Mutating an antibody against a DUF4258 domain-containing protein

The target is a DUF4258 domain-containing protein from Rhodanobacteraceae: MTNIVSLNTRMGLPRTLTADELVVLVRELMEQGGRMVAREHAYVRMEERDISMRQVRHVLLRGEVTRGPEWSEYQNWAFTMQADSAGQLISVGGAIDVDLMGQTVIVITVY

The starting antibody Fv, VH then VL: VH: EVQLLESGPGLVKPSQTLSLTCTVSGGSVSTMFYAWSWIRQHPGKGLEWIGYISYSRDTDYNPSLKSRVAMSVDTSKNQFSLTLSSVTAADTAVYYCARISLLQNKMDIWGQGTLVTVSS VL: DIQMTQSPSSLSASVGDRVTIACRASQSINYNLNWYQQKPGKAPKLLIYAALLLQSGVPSRFSGSGSGTDFTLTISSVRPEDFATYFCQQLYDDPLTFGQGTKVDIK

Co-folded model of the target and the binder:
Amino acid sequence: MTNIVSLNTRMGLPRTLTADELVVLVRELMEQGGRMVAREHAYVRMEERDISMRQVRHVLLRGEVTRGPEWSEYQNWAFTMQADSAGQLISVGGAIDVDLMGQTVIVITVY
Amino acid sequence: EVQLLESGPGLVKPSQTLSLTCTVSGGSVSTMFYAWSWIRQHPGKGLEWIGYISYSRDTDYNPSLKSRVAMSVDTSKNQFSLTLSSVTAADTAVYYCARISLLQNKMDIWGQGTLVTVSS
Amino acid sequence: DIQMTQSPSSLSASVGDRVTIACRASQSINYNLNWYQQKPGKAPKLLIYAALLLQSGVPSRFSGSGSGTDFTLTISSVRPEDFATYFCQQLYDDPLTFGQGTKVDIK
């Protein structure tokens, strides 16, 4: 797999993105199924920290933005969201990106 | 179910400004992550993209028409509009409005089209 | 500007035939290609987006393939209602551009 994650199209990512808009966007993408991508690195991190994909989804749907959104060196909108899940505070790092098929996706980068 | 309908005069004289409006029903012109586009089809010919205006009011116009084109959104009427100035017979076409899903990069809903004839 | 070239310009097919229509982009557009059906006097209707993905409500006899510069629309078994003109469109870079169309006549 190449390290090119974001392919710029004319219909690509928004030029500006606020935290409130990010919440709306994340919720919309989660409703569409298959609009969330976790890289192998993210899965390794999740296992190391005993975090399930269900917990990640909970944070994305119910959490608050604690960092960003900010334009990253990878030409995507990077962010961190956080929520309490069963007495545990879970932080999820992610990015809003465009895949090779021109579809807007959430890329999970959990740290 | 979102639907789009074009409206405007069917006949325009050369040198005048063509004005068209697209009414959105079953949804909002302000829905985030959509753009609203105009496309025209000359008689017996292919389709030509005119431009779009996004939910955030970003505009992008075909360079071949950019000096004569303007687009706007009226949220109170749930409409978006096209003006094309200094028309000639070459601007005679069927004009379509269409919705673009920015998240899926597709032009998924089209209006029925309206014929505009530019003639003396 | 990215030029989109369709072939053939027209074809005739019998009900039940497999029909293929080609679209070529003048430069790579990855998968950023839509296919449309247009019947006389009607607006275009989206069939395929992202080169490969079937739009909701479109019959499964329609399929898209290809990436980069070469794309194909396939109708696996043509029906009488598939008589129409078919257009491809790239949504990779401005200006958004369409192929010149392929007319499919049903015999």

Structures and outcomes alike are computed: each verdict rests on a predicted interface score, not on a laboratory measurement.

The starting antibody is the first incumbent, with residues counted sequentially along each chain. What happens if it takes VH L103A / VL A50R / VL Y92R? VH L103 packs against target L25 and T104, and its backbone hydrogen-bonds to target R35 and T104. VL A50 sits on target M101, and VL Y92 grazes target T9.

Prediction: the design strongly underperforms in silico, and the incumbent stays. The model finds no trustworthy placement, so no new contacts can be read. A likely factor is that alanine is too small to replace leucine's nonpolar contact, though the two arginines may matter as much.

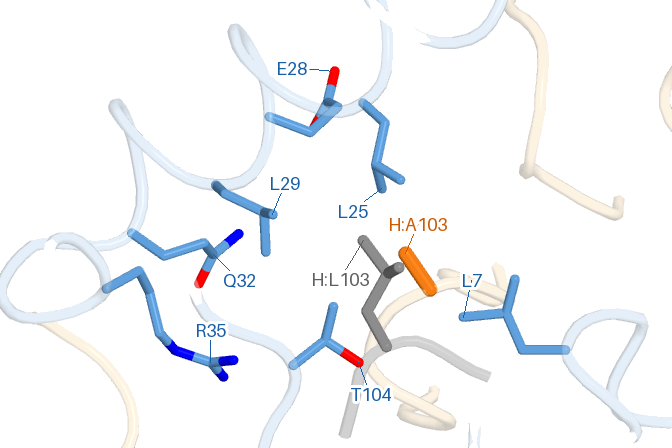
VH L103A, with the old side chain in gray, the new one in orange and target residues, including L25, R35 and T104, in blue. These views use one predicted model apiece and draw its polar contacts as dashes; the text goes by what most predictions agree on, which may be fewer bonds.

Now try VH Y55K / VH Q104T on the same incumbent. VH Y55 lightly touches target P14, while the backbone of VH Q104 hydrogen-bonds to target Q103. Does either position tolerate the change?

Prediction: the pair is strongly deleterious and is dropped. K55 has no lasting contact, T104 keeps the backbone hydrogen bond, and the shifted pose loses VH Y52's packing on target M11. Losing the tyrosine ring near P14 may contribute, but the contacts don't separate the two mutations.

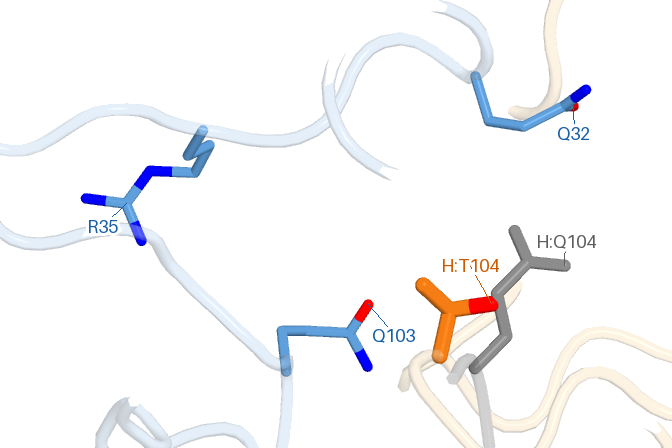
VH Q104T near target Q32, R35 and Q103.

What if VH Y55I is joined by VL Y31R? VH Y55 still only brushes target P14, but VL Y31 packs on target L100 and M101.

Prediction: this design ranks far lower, leaving the incumbent in place. Again no reliable pose emerges. Arginine's charge probably suits the nonpolar side chains of L100 and M101 less well than an aromatic ring does.

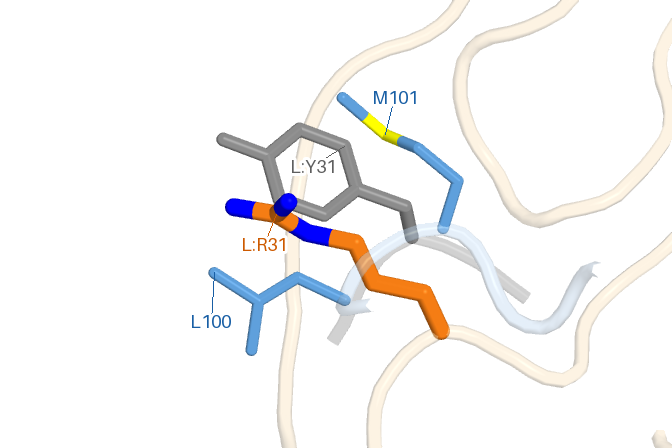
VL Y31R beside target L100 and M101.

Consider VL N32V / VL D94Y. VL N32 lightly touches target M101 and G102. VL D94 packs on target R10 and forms a salt bridge with it. Is that salt bridge worth keeping?

Prediction: the design outperforms the incumbent and replaces it. V32 now brushes L100 as well as M101 and G102, and Y94 packs on target M11. Elsewhere, VH D60 gains a salt bridge with target R15, and VL N30 packs on L100. The added nonpolar and aromatic contact may outweigh the lost salt bridge.

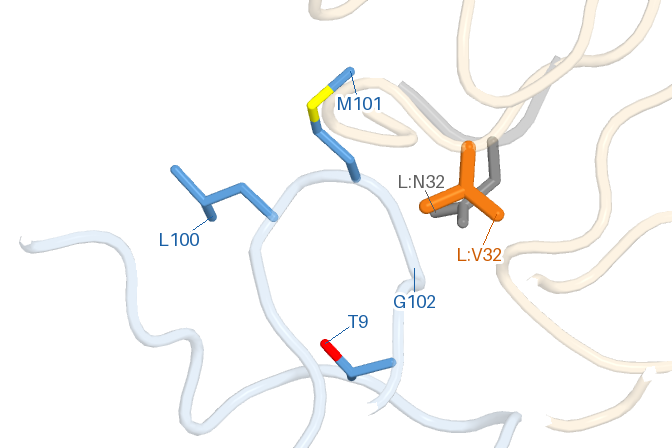
VL N32V near target T9, L100, M101 and G102.

Can the new incumbent accept VH N105D / VL L53N / VL L91G? VH N105 packs on target M11, VL L53 packs on target M101, and VL L91 makes slight contact with M11.

Prediction: the effect is negative, so the incumbent holds. The pose changes. D105 forms a salt bridge with target R39, but N53 and G91 make no stable contact. The lost nonpolar contact with the methionines may cost more than the new charge pair returns.

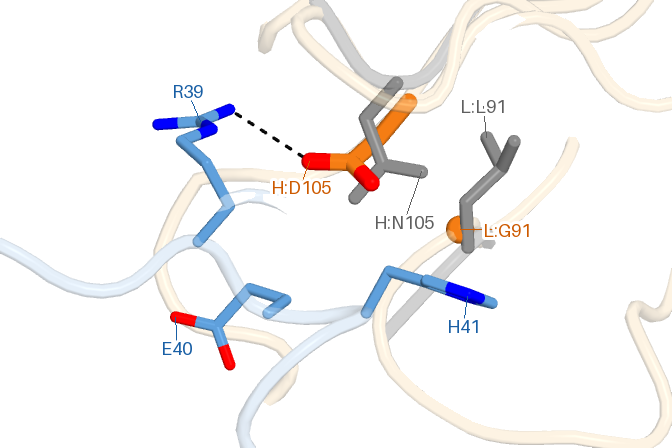
VH N105D and VL L91G, with the old binder laid onto the new pose, near target R39, E40 and H41.

How about a larger residue in VH and a smaller one in VL: VH L103Y / VL Y94S? VH L103 packs on target L25 and T104, with backbone hydrogen bonds to R35 and T104. VL Y94 packs on target M11.

Prediction: the design ranks far below the incumbent, which remains. Y103 reaches more of the target, adding packing on E28 and L29 and a hydrogen bond to E28, but loses the bond to R35. S94 touches nothing consistently, and VH D60 loses its salt bridge with R15. Serine is probably too small and polar to replace tyrosine on M11.

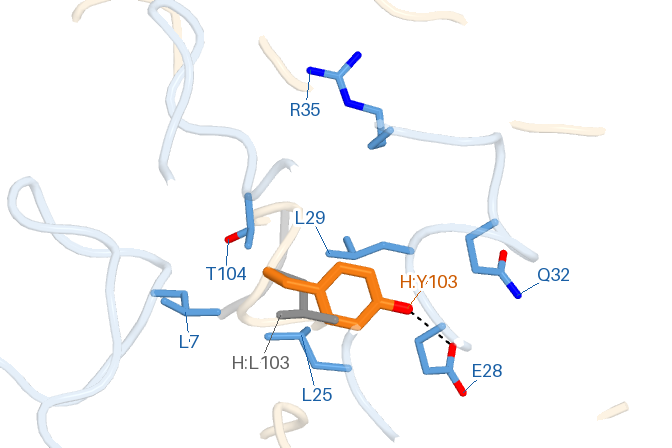
VH L103Y near target L25, E28, L29, R35 and T104.

Does one extra carbon help an acid? Take VH D58E / VL N30E. VH D58 barely meets target R15, and VL N30 packs on target L100.

Prediction: the design underperforms and is not adopted. This happens even though E58 forms a salt bridge with R15 and its side chain hydrogen-bonds to the R15 backbone. E30 still packs on L100, but VL D93 loses a salt bridge with target R10. Placing a charge beside nonpolar L100 may be part of the cost.

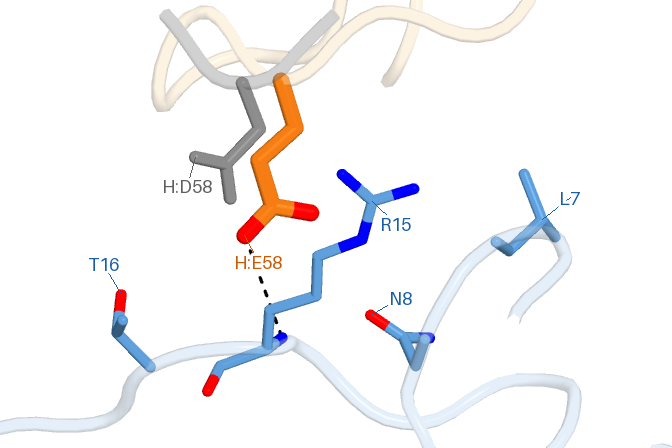
VH D58E near target L7, N8, R15 and T16.

What would VH T59I / VH N105R do? VH T59 lightly touches target R15, and VH N105 packs on target M11.

Prediction: the combination is neutral, so the incumbent is retained. I59 loses its contact, while R105 packs on both M11 and target G102. Salt bridges from VH D60 to R15 and VL D93 to R10 disappear. Gains and losses may simply offset each other.

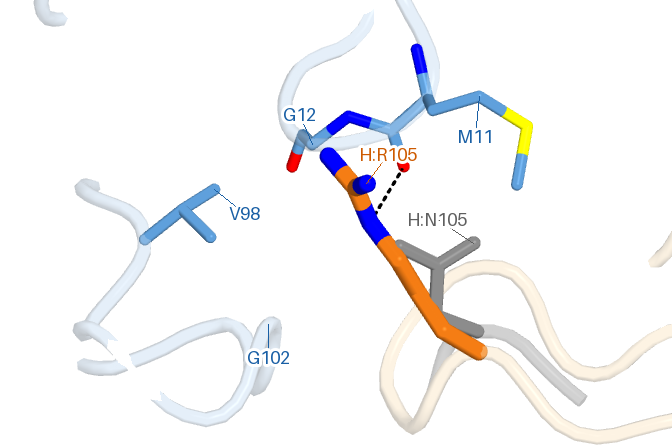
VH N105R near target M11, G12, V98 and G102.

Would VH L103Y fare differently beside VH D60N? VH D60 has a salt bridge with target R15, and VH L103 has the L25, R35 and T104 contacts described earlier.

Prediction: the design ranks lower, and the incumbent survives. N60 makes no stable contact. Y103 hydrogen-bonds to target E28 and Q32 but no longer packs on L25. Neutral asparagine cannot form the salt bridge with R15, which may explain part of the loss.

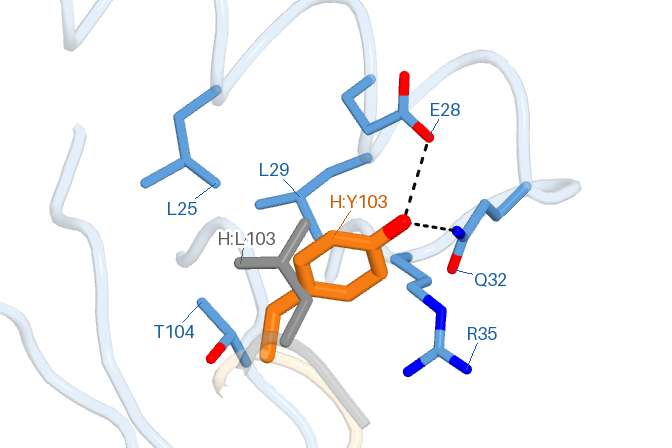
VH L103Y near target L25, E28, L29, Q32 and T104.

Next comes VH M32K / VH Q104L / VL L52V. VH M32 packs on target E21 and V24, the VH Q104 backbone bonds to target Q103, and VL L52 packs on target M101. Are these substitutions mild enough?

Prediction: they are strongly deleterious together, and the incumbent is unchanged. K32 and V52 keep their packing partners, and L104 adds packing on target Q32 and Q103. But the pose shifts, losing the VH D60 salt bridge with R15 and the VH L103 backbone bond to R35. The local contacts don't explain so large a drop.

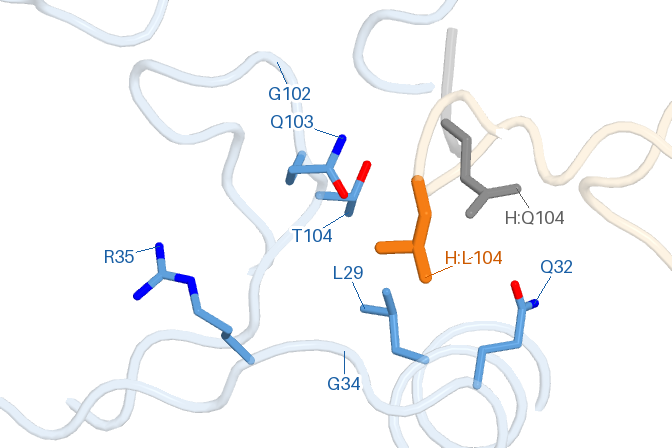
VH Q104L near target Q32, R35, Q103 and T104.

What if three VL tyrosines go at once, as VL Y49K / VL Y92Q / VL Y94S? Y49 packs on target Q103, Y92 lightly touches N8, R10 and M11, and Y94 packs on M11.

Prediction: the effect is negative, and the design is set aside. K49 and S94 have no lasting contact, while Q92 only grazes target T9. Losing three aromatic rings likely removes useful packing surface, though their separate shares are unknown.

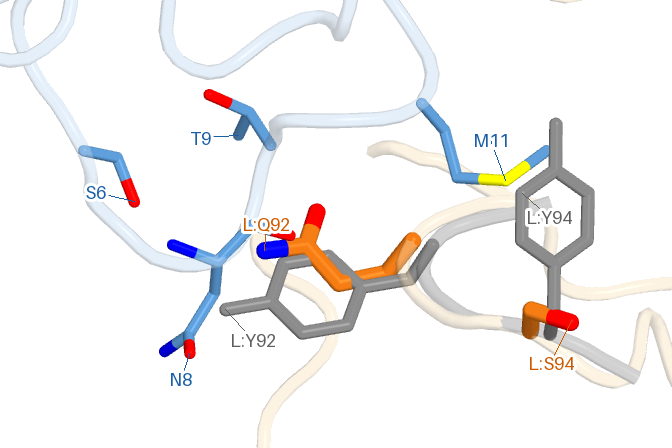
VL Y92Q and VL Y94S near target S6, N8, T9 and M11.

Try VH D60Y / VH N105R / VL Y92L. This gives up VH D60's salt bridge with target R15, replaces VH N105 on M11, and exchanges VL Y92's light contacts with N8, R10 and M11. Is it a good trade?

Prediction: the design ranks higher and becomes the incumbent. Y60 only brushes R15, but the R105 side chain hydrogen-bonds to the backbone of M11 and G102 while packing on both. L92 packs on target L7. Arginine's length and polarity, together with a nonpolar match at L7, plausibly help.

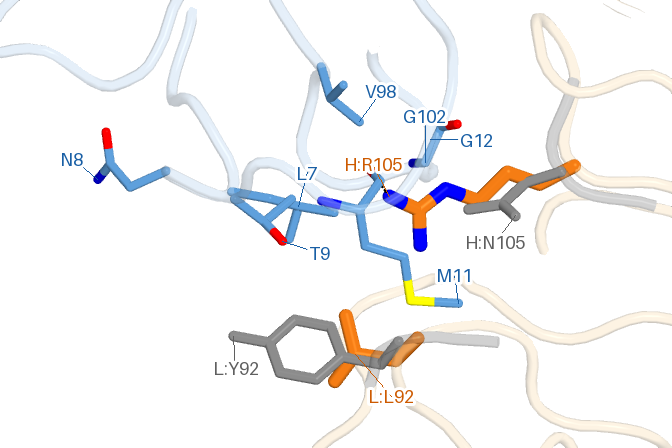
VH N105R and VL Y92L near target L7, M11 and G102.

Can this incumbent take VH M32N / VH L102R? VH M32 packs on target E21 and V24, and VH L102 lightly touches G12 and T104.

Prediction: the design strongly underperforms, so nothing carries forward. N32 merely grazes E21. R102 makes light contact with G12, L13, P14 and T104, while VL Y31 loses both its packing and its backbone bond at L100. Asparagine, shorter and more polar than methionine, probably suits V24 poorly.

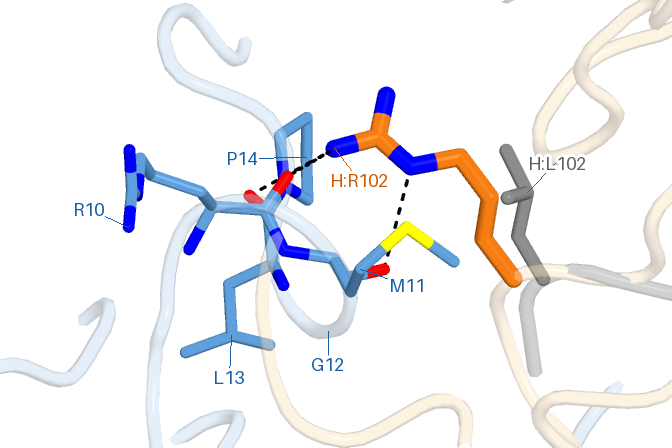
VH L102R near target R10, M11, G12, L13 and P14.

What follows from VH Y60N / VH R105N / VL Y94I? VH Y60 brushes target R15, VH R105 holds M11 and G102, and VL Y94 packs on M11.

Prediction: the design ranks lower and the incumbent stands. N60 and I94 lack stable contacts. The N105 side chain keeps a hydrogen bond to the G102 backbone but loses M11. Asparagine's shorter reach is a likely contributor.

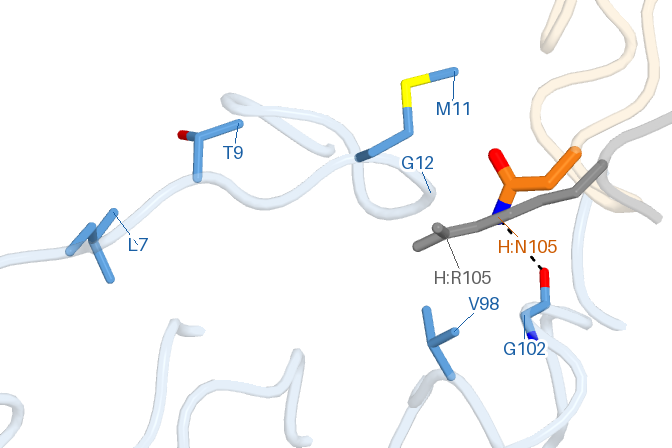
VH R105N near target M11, V98 and G102.

Now consider VH Y55D / VL A50T / VL L92I. VH Y55 lightly meets target P14, VL A50 packs on M101, and VL L92 packs on L7. Are the two small VL changes safe?

Prediction: the set is strongly deleterious, and the incumbent is kept. With no dependable pose, the contacts cannot say which mutation is responsible. Replacing tyrosine's ring with a small charged group is one candidate.

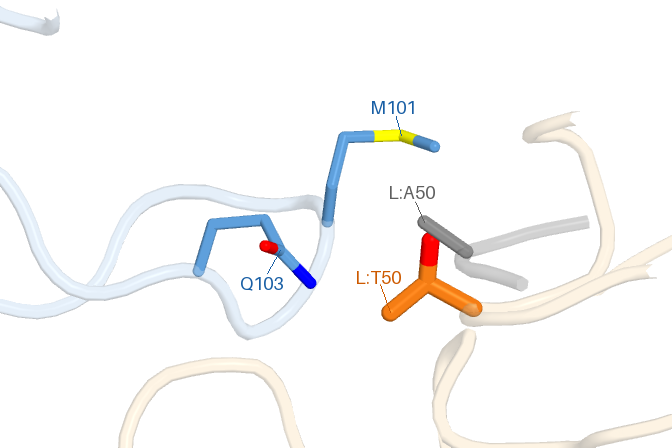
VL A50T near target M101 and Q103.

What about VL N30L / VL L53D? N30 packs on target L7 and L100, and L53 packs on M101.

Prediction: the design falls far behind the incumbent, which continues. No credible placement appears. Aspartate's charge is probably a poor match for M101, but the role of L30 remains unresolved.

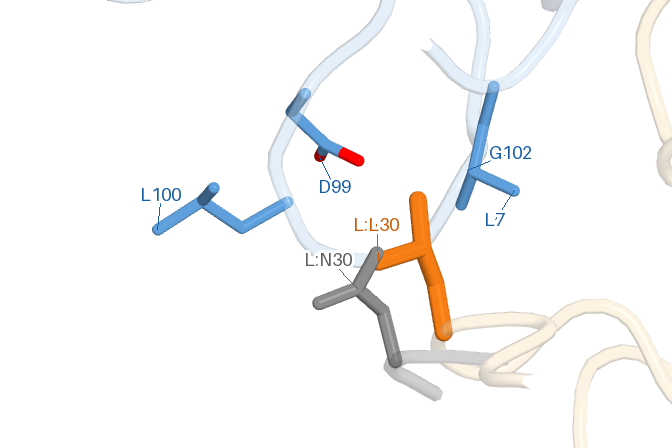
VL N30L near target L7, D99, L100 and G102.

Finally for this incumbent, consider VH S56E / VL Y31F. VH S56 has no stable target contact. VL Y31 packs on L100 and M101 and shares a backbone hydrogen bond with L100.

Prediction: the pair is beneficial and becomes the new incumbent. E56 packs on target P14 and R15, its backbone bonds to R15, and its side chain hydrogen-bonds to the backbone of R15 and T16. F31 retains all of Y31's contacts. Glutamate's negative charge likely suits the neighborhood of positive R15.

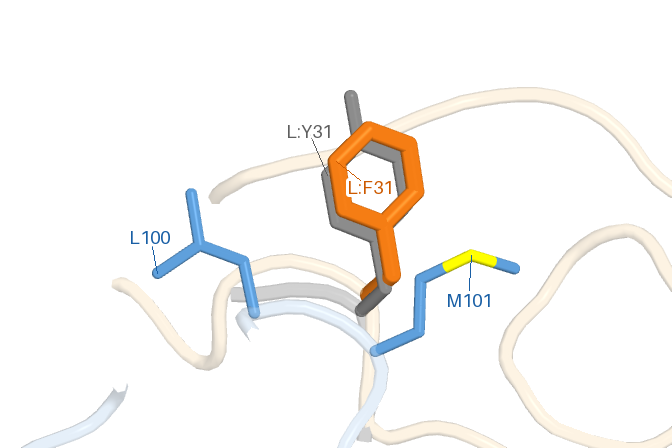
VL Y31F beside target L100 and M101.

The trials end here, and this last incumbent is the overall best, predicted to rank far above the starting antibody. It carries VH S56E, D60Y and N105R with VL Y31F, N32V, Y92L and D94Y: VH: EVQLLESGPGLVKPSQTLSLTCTVSGGSVSTMFYAWSWIRQHPGKGLEWIGYISYERDTYYNPSLKSRVAMSVDTSKNQFSLTLSSVTAADTAVYYCARISLLQRKMDIWGQGTLVTVSS VL: DIQMTQSPSSLSASVGDRVTIACRASQSINFVLNWYQQKPGKAPKLLIYAALLLQSGVPSRFSGSGSGTDFTLTISSVRPEDFATYFCQQLLDYPLTFGQGTKVDIK

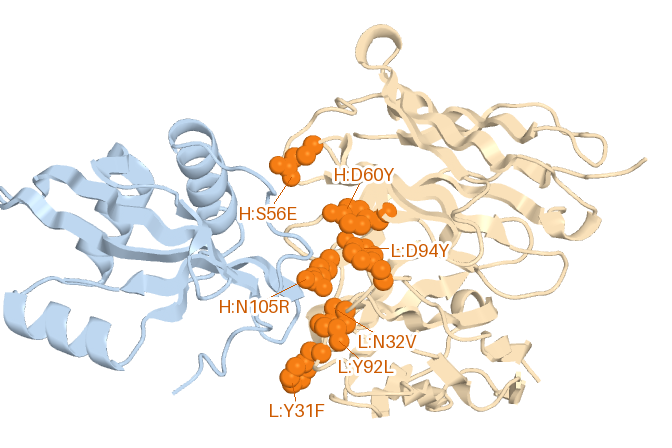
The whole final complex, with the target in pale blue, the binder in pale orange and the side chains that differ from the start as orange spheres.

What does this target want from a binder? Every design combined mutations, so these lessons are what the predictions favor, not isolated effects. In VH, they favor a nonpolar side chain at 32, facing E21 and V24, and leucine at 103, against L25 and T104. Alanine and tyrosine at 103 appear only in losing designs, even when tyrosine gains contacts. Near R15, they favor acids at 56 and 58, with aspartate preferred at 58. Position 60 is less clear: its salt bridge can be given up for tyrosine, yet both asparagine designs lose. At 105, long, polar arginine reaches the M11 and G102 backbone; it is neutral in one combination and part of a gain in another.

In VL, the predictions favor an aromatic residue at 31 and nonpolar residues at 32, 50, 52 and 53, around L100, M101 and G102, with 50 kept small. Asparagine remains at 30, where glutamate and leucine both accompany losses. Leucine at 92 suits L7, and tyrosine at 94 suits M11.

Avoid placing charge against L100 and M101, or shrinking the residues that cover M11. Leave VH Y55 alone: lysine, isoleucine and aspartate all accompany large predicted losses, although its visible contact is slight. Above all, don't simply count contacts, since several designs gain them and still rank lower.